User: A phenylalanine sits on a helix of my target, a DUF1659 domain-containing protein from Acidaminococcus. How does this 84-residue minibinder meet it?

Target: MAIQKQLTAVTLQLEVSNGVDKNDQPKFKNISYEKLAREATPEKLAEVGKEFGNLMQEAPKGMYVVERHALNEVA

Starting binder: EEELEEVAEALEELAERIEVEDESDESGRSARVRRTLRRLARLVREVFDPESARAVALALVRLLRRAIPGDEAVRYFRERFGLQ

The predicted pose of the binder on its target:
């Protein structure tokens, strides 16, 4: 039985500043942008994240790509 | 259903509108926002799935409201895509 992993969804997550927590440490949150094209390159994803950050008062602290893969049996 | 082309066109139109209406920002924010919008207009055509157009527009409304508060152009963008 052969199983393959098929990419089904791509989500870009930006880790952005969200104030401070109860210990006066920087607090962050993830803003997710779903339904990205599966063929989007990491470079283009990063460009989008950078441009979104340019609309914010602070640049994102991190950018992440979340991929969803289906596990399908190959017929 | 709305396409990413409408999002890109709205971003380009917004960029043009900002430069005309926002002359009070001495920090250079308007120039940065205008450039960002033009770059995003190009990028959304390449990076987002067409099904995401409404979600992208909503995300942009939220970002633009903070970047250029009180600008009527943000309301134009929101209404064009039927956002709340």
């Amino acid at each position: 039985m052969a199983i393959q992993k098929q990419l089904t969804a791509v989500t870009l997550q930006l880790e952005v500043s969200n104030g401070v927590d109860k210990n006066d440490q920087p607090k962050f949150k993830n803003i997710s942008y779903e339904k990205l094209a599966r063929e989007a390159t990491p470079e283009k994803l990063a460009e989008v994240g950078k441009e979104f950050g340019n609309l914010m008062q602070e640049a994102p602290k991190g950018m992440y790509v979340v991929e969803r893969h289906a596990l399908n049996e190959v017929a | 259903e709305e396409e990413l082309e409408e999002v890109a066109e709205a971003l380009e139109e917004l960029a043009e509108r900002i430069e005309v209406e926002d002359e009070s920002d001495e920090s250079g924010r308007s120039a940065r926002v205008r450039r960002t919008l033009r770059r995003l207009a190009r990028l959304v055509r390449e990076v987002f799935d067409p099904e995401s157009a409404r979600a992208v527009a909503l995300a942009l409304v939220r970002l633009l409201r903070r970047a250029i508060p009180g600008d009527e152009a943000v309301r134009y963008f929101r209404e064009r895509f039927g956002l709340q």

Advisor: All structures and binding effects here come from computational prediction, not laboratory measurement. That residue, Phe52, forms a nonpolar patch with the target's Val48 and Leu55. The binder covers it with its second and third helices, while their connecting loop hydrogen-bonds to the backbone of target Lys35 and Ala37.

User: Each round makes substitutions in the best design so far. Does the binder lose affinity with Ser52→Ala/Val56→Leu?

Advisor: No, it gains predicted affinity, and both substitutions carry forward. In the third helix, alanine rests against target Lys35 as serine does, while leucine reaches target Phe52, which valine does not. Extra nonpolar contact may help, though neither change is tested alone.

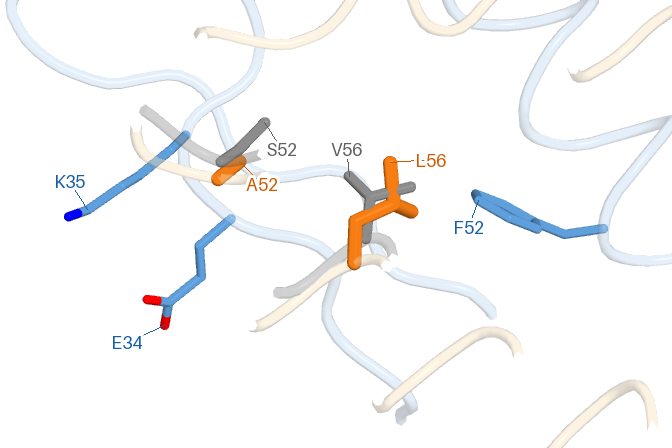
Ser52→Ala/Val56→Leu near target Lys35 and Phe52, with old side chains gray, new ones orange and target residues blue. The close-ups each come from a single predicted structure, whose polar contacts are dashed; the text follows the consensus of the predictions, so the two can differ.

User: Does Glu46→Pro/Asp49→Ser bind less well than that design?

Advisor: No, it is predicted to bind better, and both loop changes stay. Proline trades a salt bridge with target Lys44 for packing against it. Serine keeps the backbone pairing with target Lys35 and adds a hydrogen bond to that backbone. Together they may steady the loop.

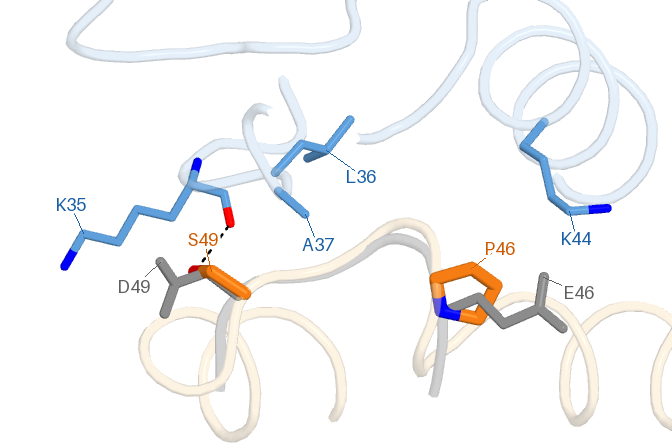
Glu46→Pro/Asp49→Ser beside target Lys35, Leu36, Ala37 and Lys44.

User: Rate Ser49→Asp/Ala52→Ser/Leu63→Phe as positive, negative or null for affinity.

Advisor: Strongly negative, by prediction. Aspartate gives up the added hydrogen bond, and binder Ser52 only grazes target Lys35. In the third helix, phenylalanine keeps leucine's contacts with target Phe52, Leu55 and Met56 and adds Ile31 and Tyr33, yet that wider reach does not rescue the combination.

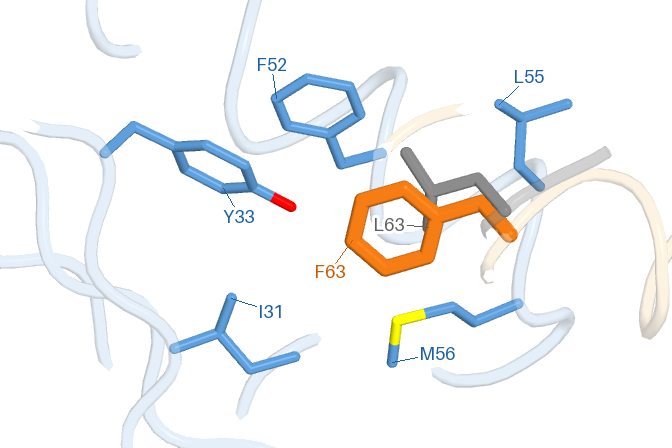
Leu63→Phe among target Ile31, Tyr33, Phe52, Leu55 and Met56.

User: How's binding affected by Leu43→Phe/Glu51→Asp?

Advisor: Negatively, in the model. Leu43, on the binder's second helix, lies against target Lys44, Glu47 and Val48. The ring loses Lys44, and binder Pro46 and Phe48 also lose contacts, suggesting a poorer fit. Either acid at binder position 51 hardly reaches the target.

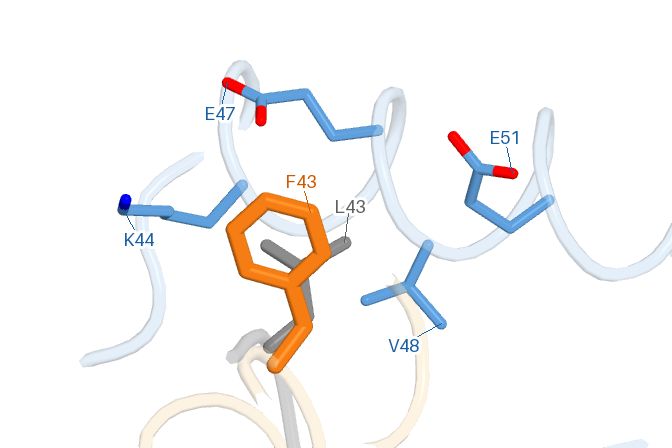
Leu43→Phe beside target Lys44, Glu47 and Val48.

User: Does Arg32→Met/Leu40→Val retain, exceed or fall short of the binding of the best design so far?

Advisor: It retains the predicted binding, so the earlier design stays. In the second helix, methionine touches target Asn54 where arginine has no stable partner, and valine preserves leucine's contacts with target Glu51 and Phe52.

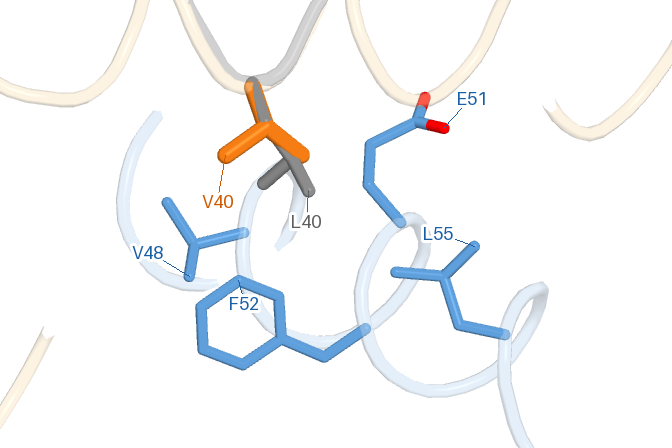
Leu40→Val facing target Glu51 and Phe52.

User: Does Ser49→Arg/Ala52→Gln lose affinity?

Advisor: No, computed affinity is preserved, though the pair is not adopted. Arginine exchanges serine's hydrogen bonds to target Lys35 for packing against target Leu36 and Ala37, which may compensate. Glutamine touches that lysine as alanine does.

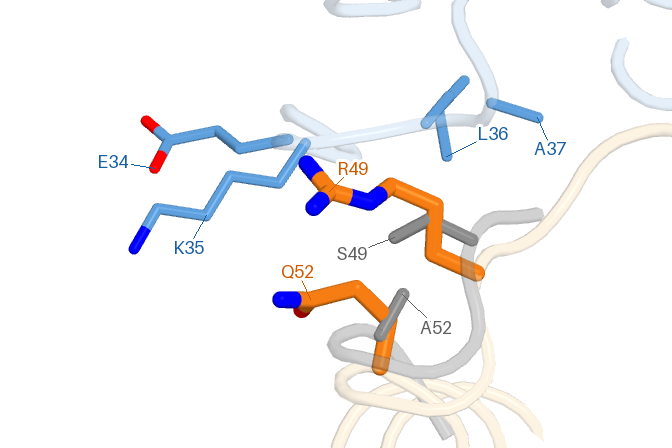
Ser49→Arg/Ala52→Gln along target Glu34 to Ala37.

User: Does Thr36→Lys/Ser49→Glu/Leu63→Tyr bind less well?

Advisor: Yes, far less well in the prediction. The original residues hydrogen-bond to target Glu51 and Lys35 and cover the patch around target Phe52. The variant cannot be placed reliably, so there are no new contacts to explain the loss.

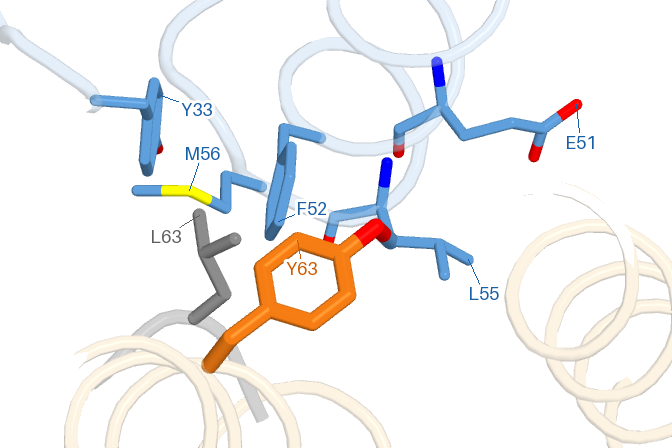
Leu63→Tyr with target Phe52, Leu55 and Met56.

User: Is Glu51→Ser/Val61→Leu/Arg66→Gln positive, negative or null for affinity?

Advisor: Positive, as modelled, and all three third-helix changes carry forward. Glutamine hydrogen-bonds with target Gln57, including its backbone, where arginine has no lasting contact. Binder position 51 still just brushes target Lys35, and 61 stays off the interface. The new bonding is a plausible cause, but it is not isolated.

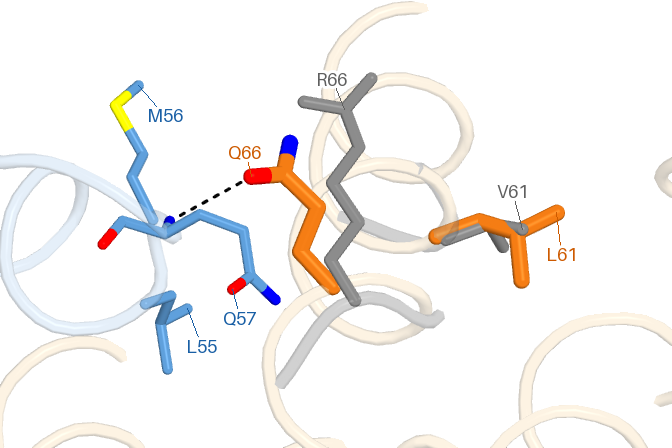
Val61→Leu/Arg66→Gln with target Leu55, Met56 and Gln57.

User: How's binding affected by Leu40→Phe/Ser51→Ala?

Advisor: It isn't, really, by prediction, and neither is kept. Phenylalanine meets target Glu51 and Phe52 as leucine does, and alanine remains peripheral. Binder Thr36 loses its hydrogen bond, and binder Leu43 and Pro46 leave target Lys44, without evident net cost.

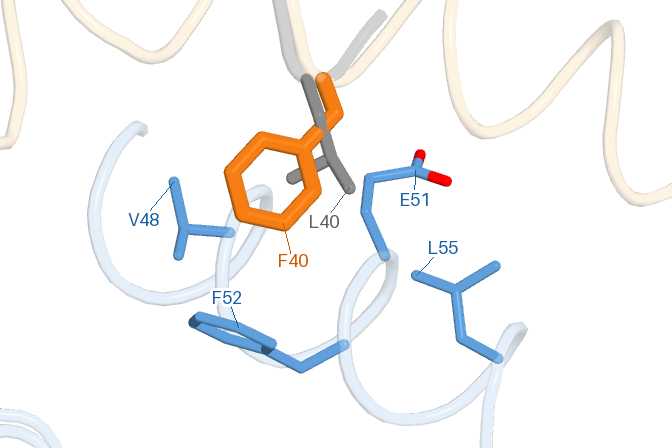
Leu40→Phe facing target Val48, Glu51, Phe52 and Leu55.

User: Does Ala52→Ser/Leu56→Phe/Gln66→Pro match, exceed or fall short of the best design so far?

Advisor: Its predicted binding falls far short. Serine adds a hydrogen bond to target Lys35, and phenylalanine presses on target Phe52, which leucine now only skims. However, binder Phe48 loses that same residue, binder Ser49 loses its backbone pairing, and the bonds to target Gln57 disappear. Proline, lacking an amide hydrogen, may also distort the helix.

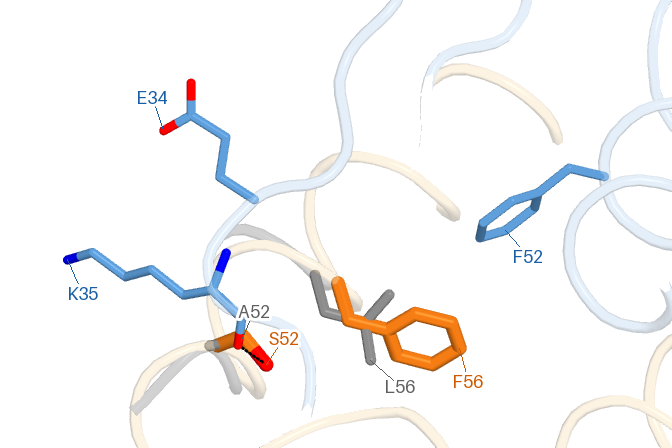
Ala52→Ser/Leu56→Phe near target Glu34, Lys35 and Phe52.

User: Does Thr36→Ser/Phe48→Tyr/Ala52→Ser lose affinity?

Advisor: Yes, a large loss is predicted. The binder's loop residue Phe48 nestles among target Leu36, Val48 and Phe52, whereas tyrosine keeps only Leu36, perhaps because its hydroxyl suits that nonpolar pocket poorly. Both serines add hydrogen bonds, but binder position 36 lets go of target Leu55.

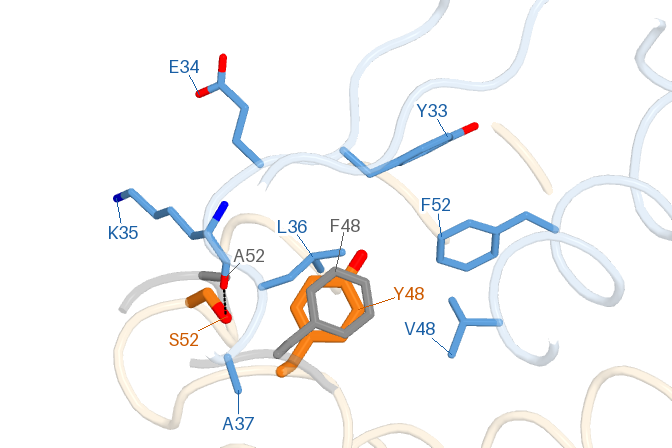
Phe48→Tyr/Ala52→Ser among target Lys35, Leu36, Val48 and Phe52.

User: Does Leu43→Ala/Val47→Met bind less well?

Advisor: Yes, it is expected to. Alanine scarcely reaches target Val48 and drops leucine's other contacts. In the loop, methionine keeps valine's backbone bond to target Ala37 and gains target Ala40 and Leu45 while losing Leu36. The packing lost by shortening leucine may outweigh that gain.

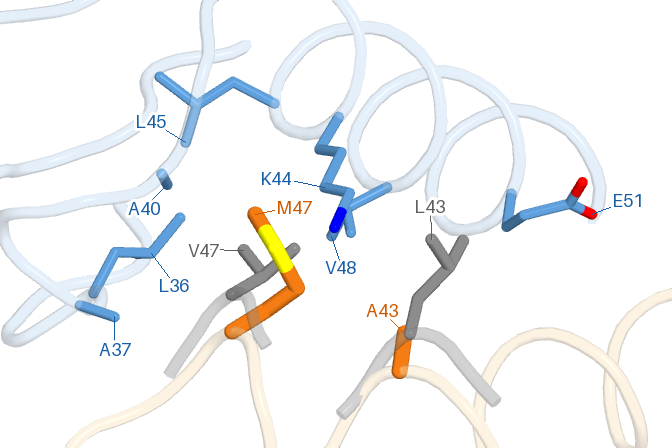
Leu43→Ala/Val47→Met near target Leu36, Ala40, Lys44, Leu45 and Val48.

User: Rate Ala52→Ser/Leu63→Arg as positive, negative or null.

Advisor: Negative for predicted affinity. Both positions keep their partners, but arginine brings a charge to target Phe52, Leu55 and Met56, where burial is probably costly. Binder Val47 and Phe48 each lose some packing too.

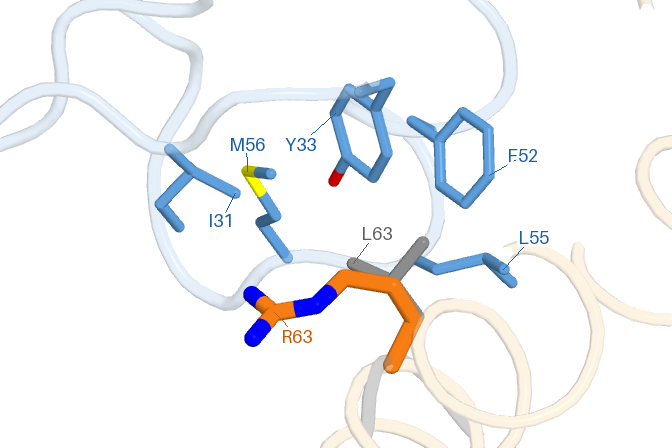
Leu63→Arg beside target Phe52, Leu55 and Met56.

User: How's binding affected by Val7→Ala/Pro46→Ile?

Advisor: Very negatively, in the model. Isoleucine loses proline's contact with target Lys44 and only grazes target Ala37, so the loop may have changed shape. Position 7, in the binder's first helix, has no stable target contact either way, although a smaller residue could loosen the fold.

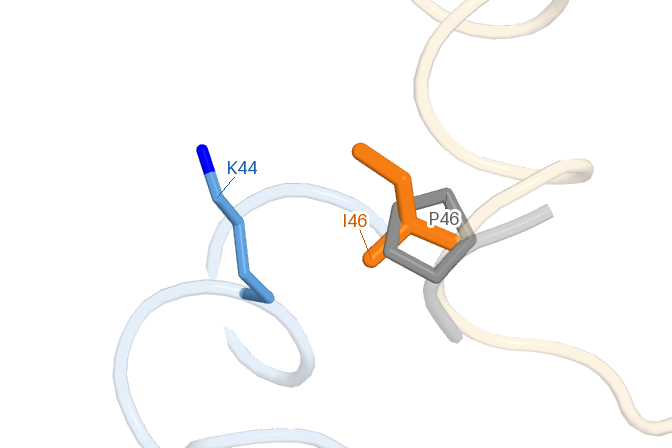
Pro46→Ile beside target Lys44.

User: Does Glu3→Thr/Asp71→His retain, exceed or fall short of the binding of the best design so far?

Advisor: It exceeds it in the prediction, and both substitutions are kept. Neither loop position holds a target contact before or after, so the contacts do not explain the gain.

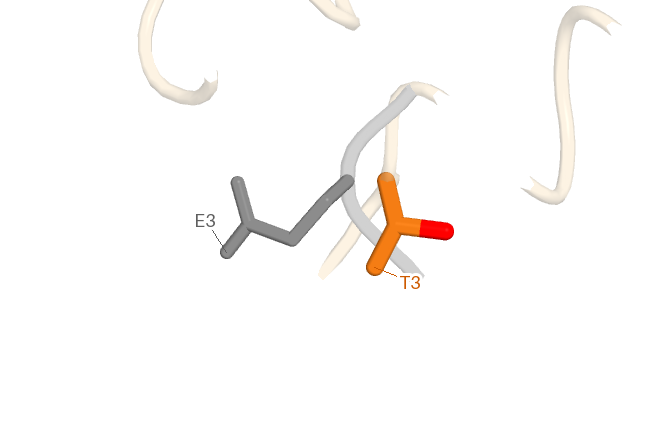
Glu3→Thr, with no target residue near enough to draw.

User: Does Leu43→Tyr/Ala67→Thr lose affinity?

Advisor: Yes, computed affinity drops. Like phenylalanine earlier, tyrosine keeps target Glu47 and Val48 but loses Lys44. Threonine, in the third helix, retains alanine's contact with target Leu55 and bonds to its backbone, while binder Gln66 loses its bond to the backbone of target Gln57.

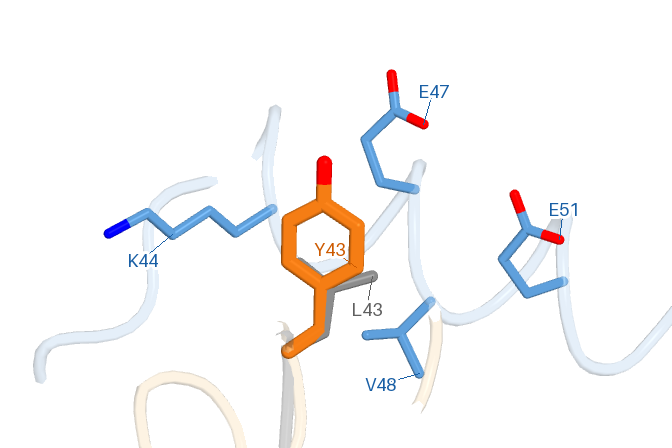
Leu43→Tyr beside target Lys44, Glu47 and Val48.

User: Does Val47→Phe/Ser51→Tyr bind less well?

Advisor: Yes, much less well, as modelled. Phenylalanine preserves the backbone bond to target Ala37 but loses valine's contact with target Leu36, and binder Leu43 and Pro46 part from target Lys44. The ring may crowd the loop. Tyrosine, like serine, hardly meets target Lys35.

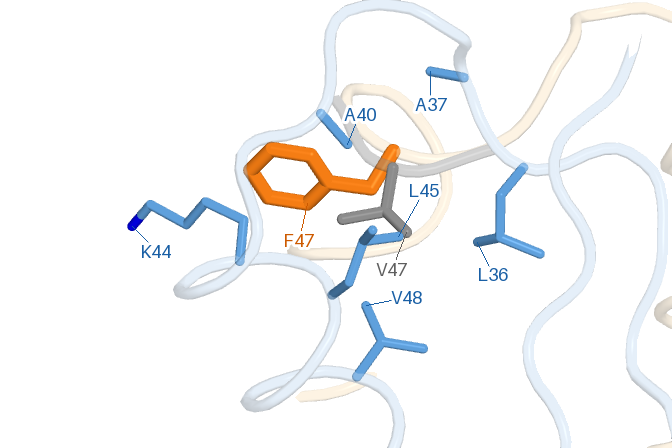
Val47→Phe among target Leu36, Ala37, Lys44 and Val48.

User: Is Phe48→Met/Ser49→Phe positive, negative or null for affinity?

Advisor: Negative, by prediction. Methionine holds target Leu36 but loses Val48 and Phe52, as tyrosine does there. Phenylalanine at binder position 49 keeps the backbone pairing with target Lys35 but cannot supply serine's side-chain hydrogen bond.

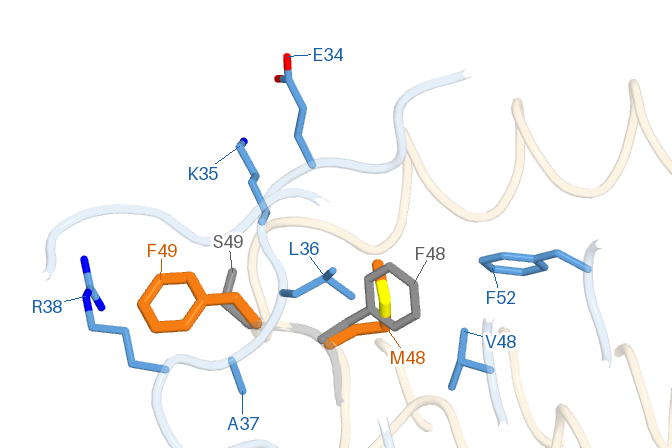
Phe48→Met/Ser49→Phe near target Lys35, Leu36, Val48 and Phe52.

User: How's binding affected by Arg39→Ile/Ser49→Asn/Ala52→Gln?

Advisor: Predicted binding hardly changes, and the set is not adopted. In the second helix, isoleucine still touches target Glu51 without arginine's salt bridge. Asparagine replaces the backbone pairing with side-chain bonds to the backbone of target Lys35 and Leu36, and glutamine keeps alanine's contact with that lysine.

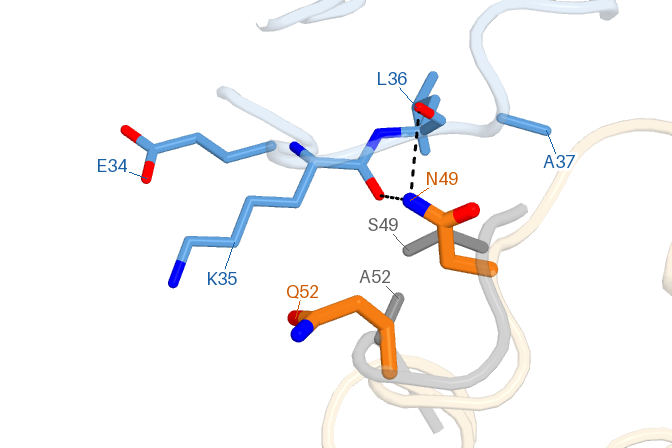
Ser49→Asn/Ala52→Gln along target Glu34 to Ala37.

User: Which design is best overall?

Advisor: The one carrying Glu3→Thr/Glu46→Pro/Asp49→Ser/Glu51→Ser/Ser52→Ala/Val56→Leu/Val61→Leu/Arg66→Gln/Asp71→His. It is predicted to bind far better than the start, with a confidently modelled interface.

Final binder: EETLEEVAEALEELAERIEVEDESDESGRSARVRRTLRRLARLVRPVFSPSAARALALALLRLLRQAIPGHEAVRYFRERFGLQ

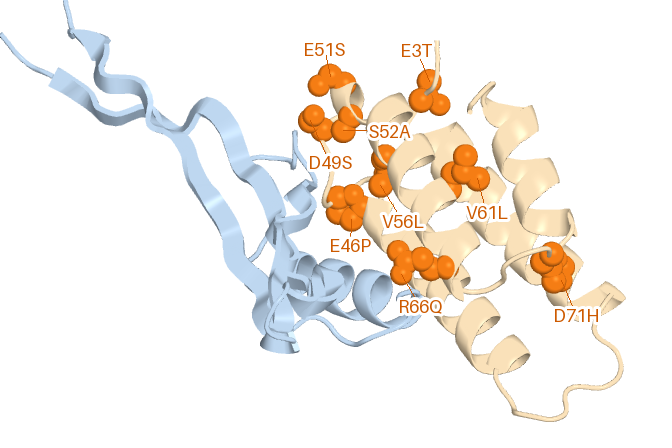
The final complex, with the target pale blue, the binder pale orange and side chains that differ from the start as orange spheres.

User: What does this target want from a binder?

Advisor: Since substitutions come in groups, individual preferences are inferences. The predictions favor closely fitted nonpolar side chains: binder Leu43, Val47 and Phe48 around target Val48, and binder Leu63 against target Phe52, Leu55 and Met56. They also favor a binder loop with Pro46 and Ser49 that pairs with the target's backbone, followed by Ala52, Leu56 and a Gln66 that reaches target Gln57.

Binder Thr36 and Arg39 engage target Glu51, though the salt bridge appears dispensable. Binder position 40 accepts smaller or larger nonpolar residues, and 49 tolerates arginine or asparagine alongside glutamine at 52.

The predictions disfavor binders with rings or alanine at 43, isoleucine at 46, larger residues at 47, tyrosine or methionine at 48, serine at 52, rings or arginine at 63, and proline at 66. Added contacts alone are a poor guide, especially when they come at the expense of the existing nonpolar fit.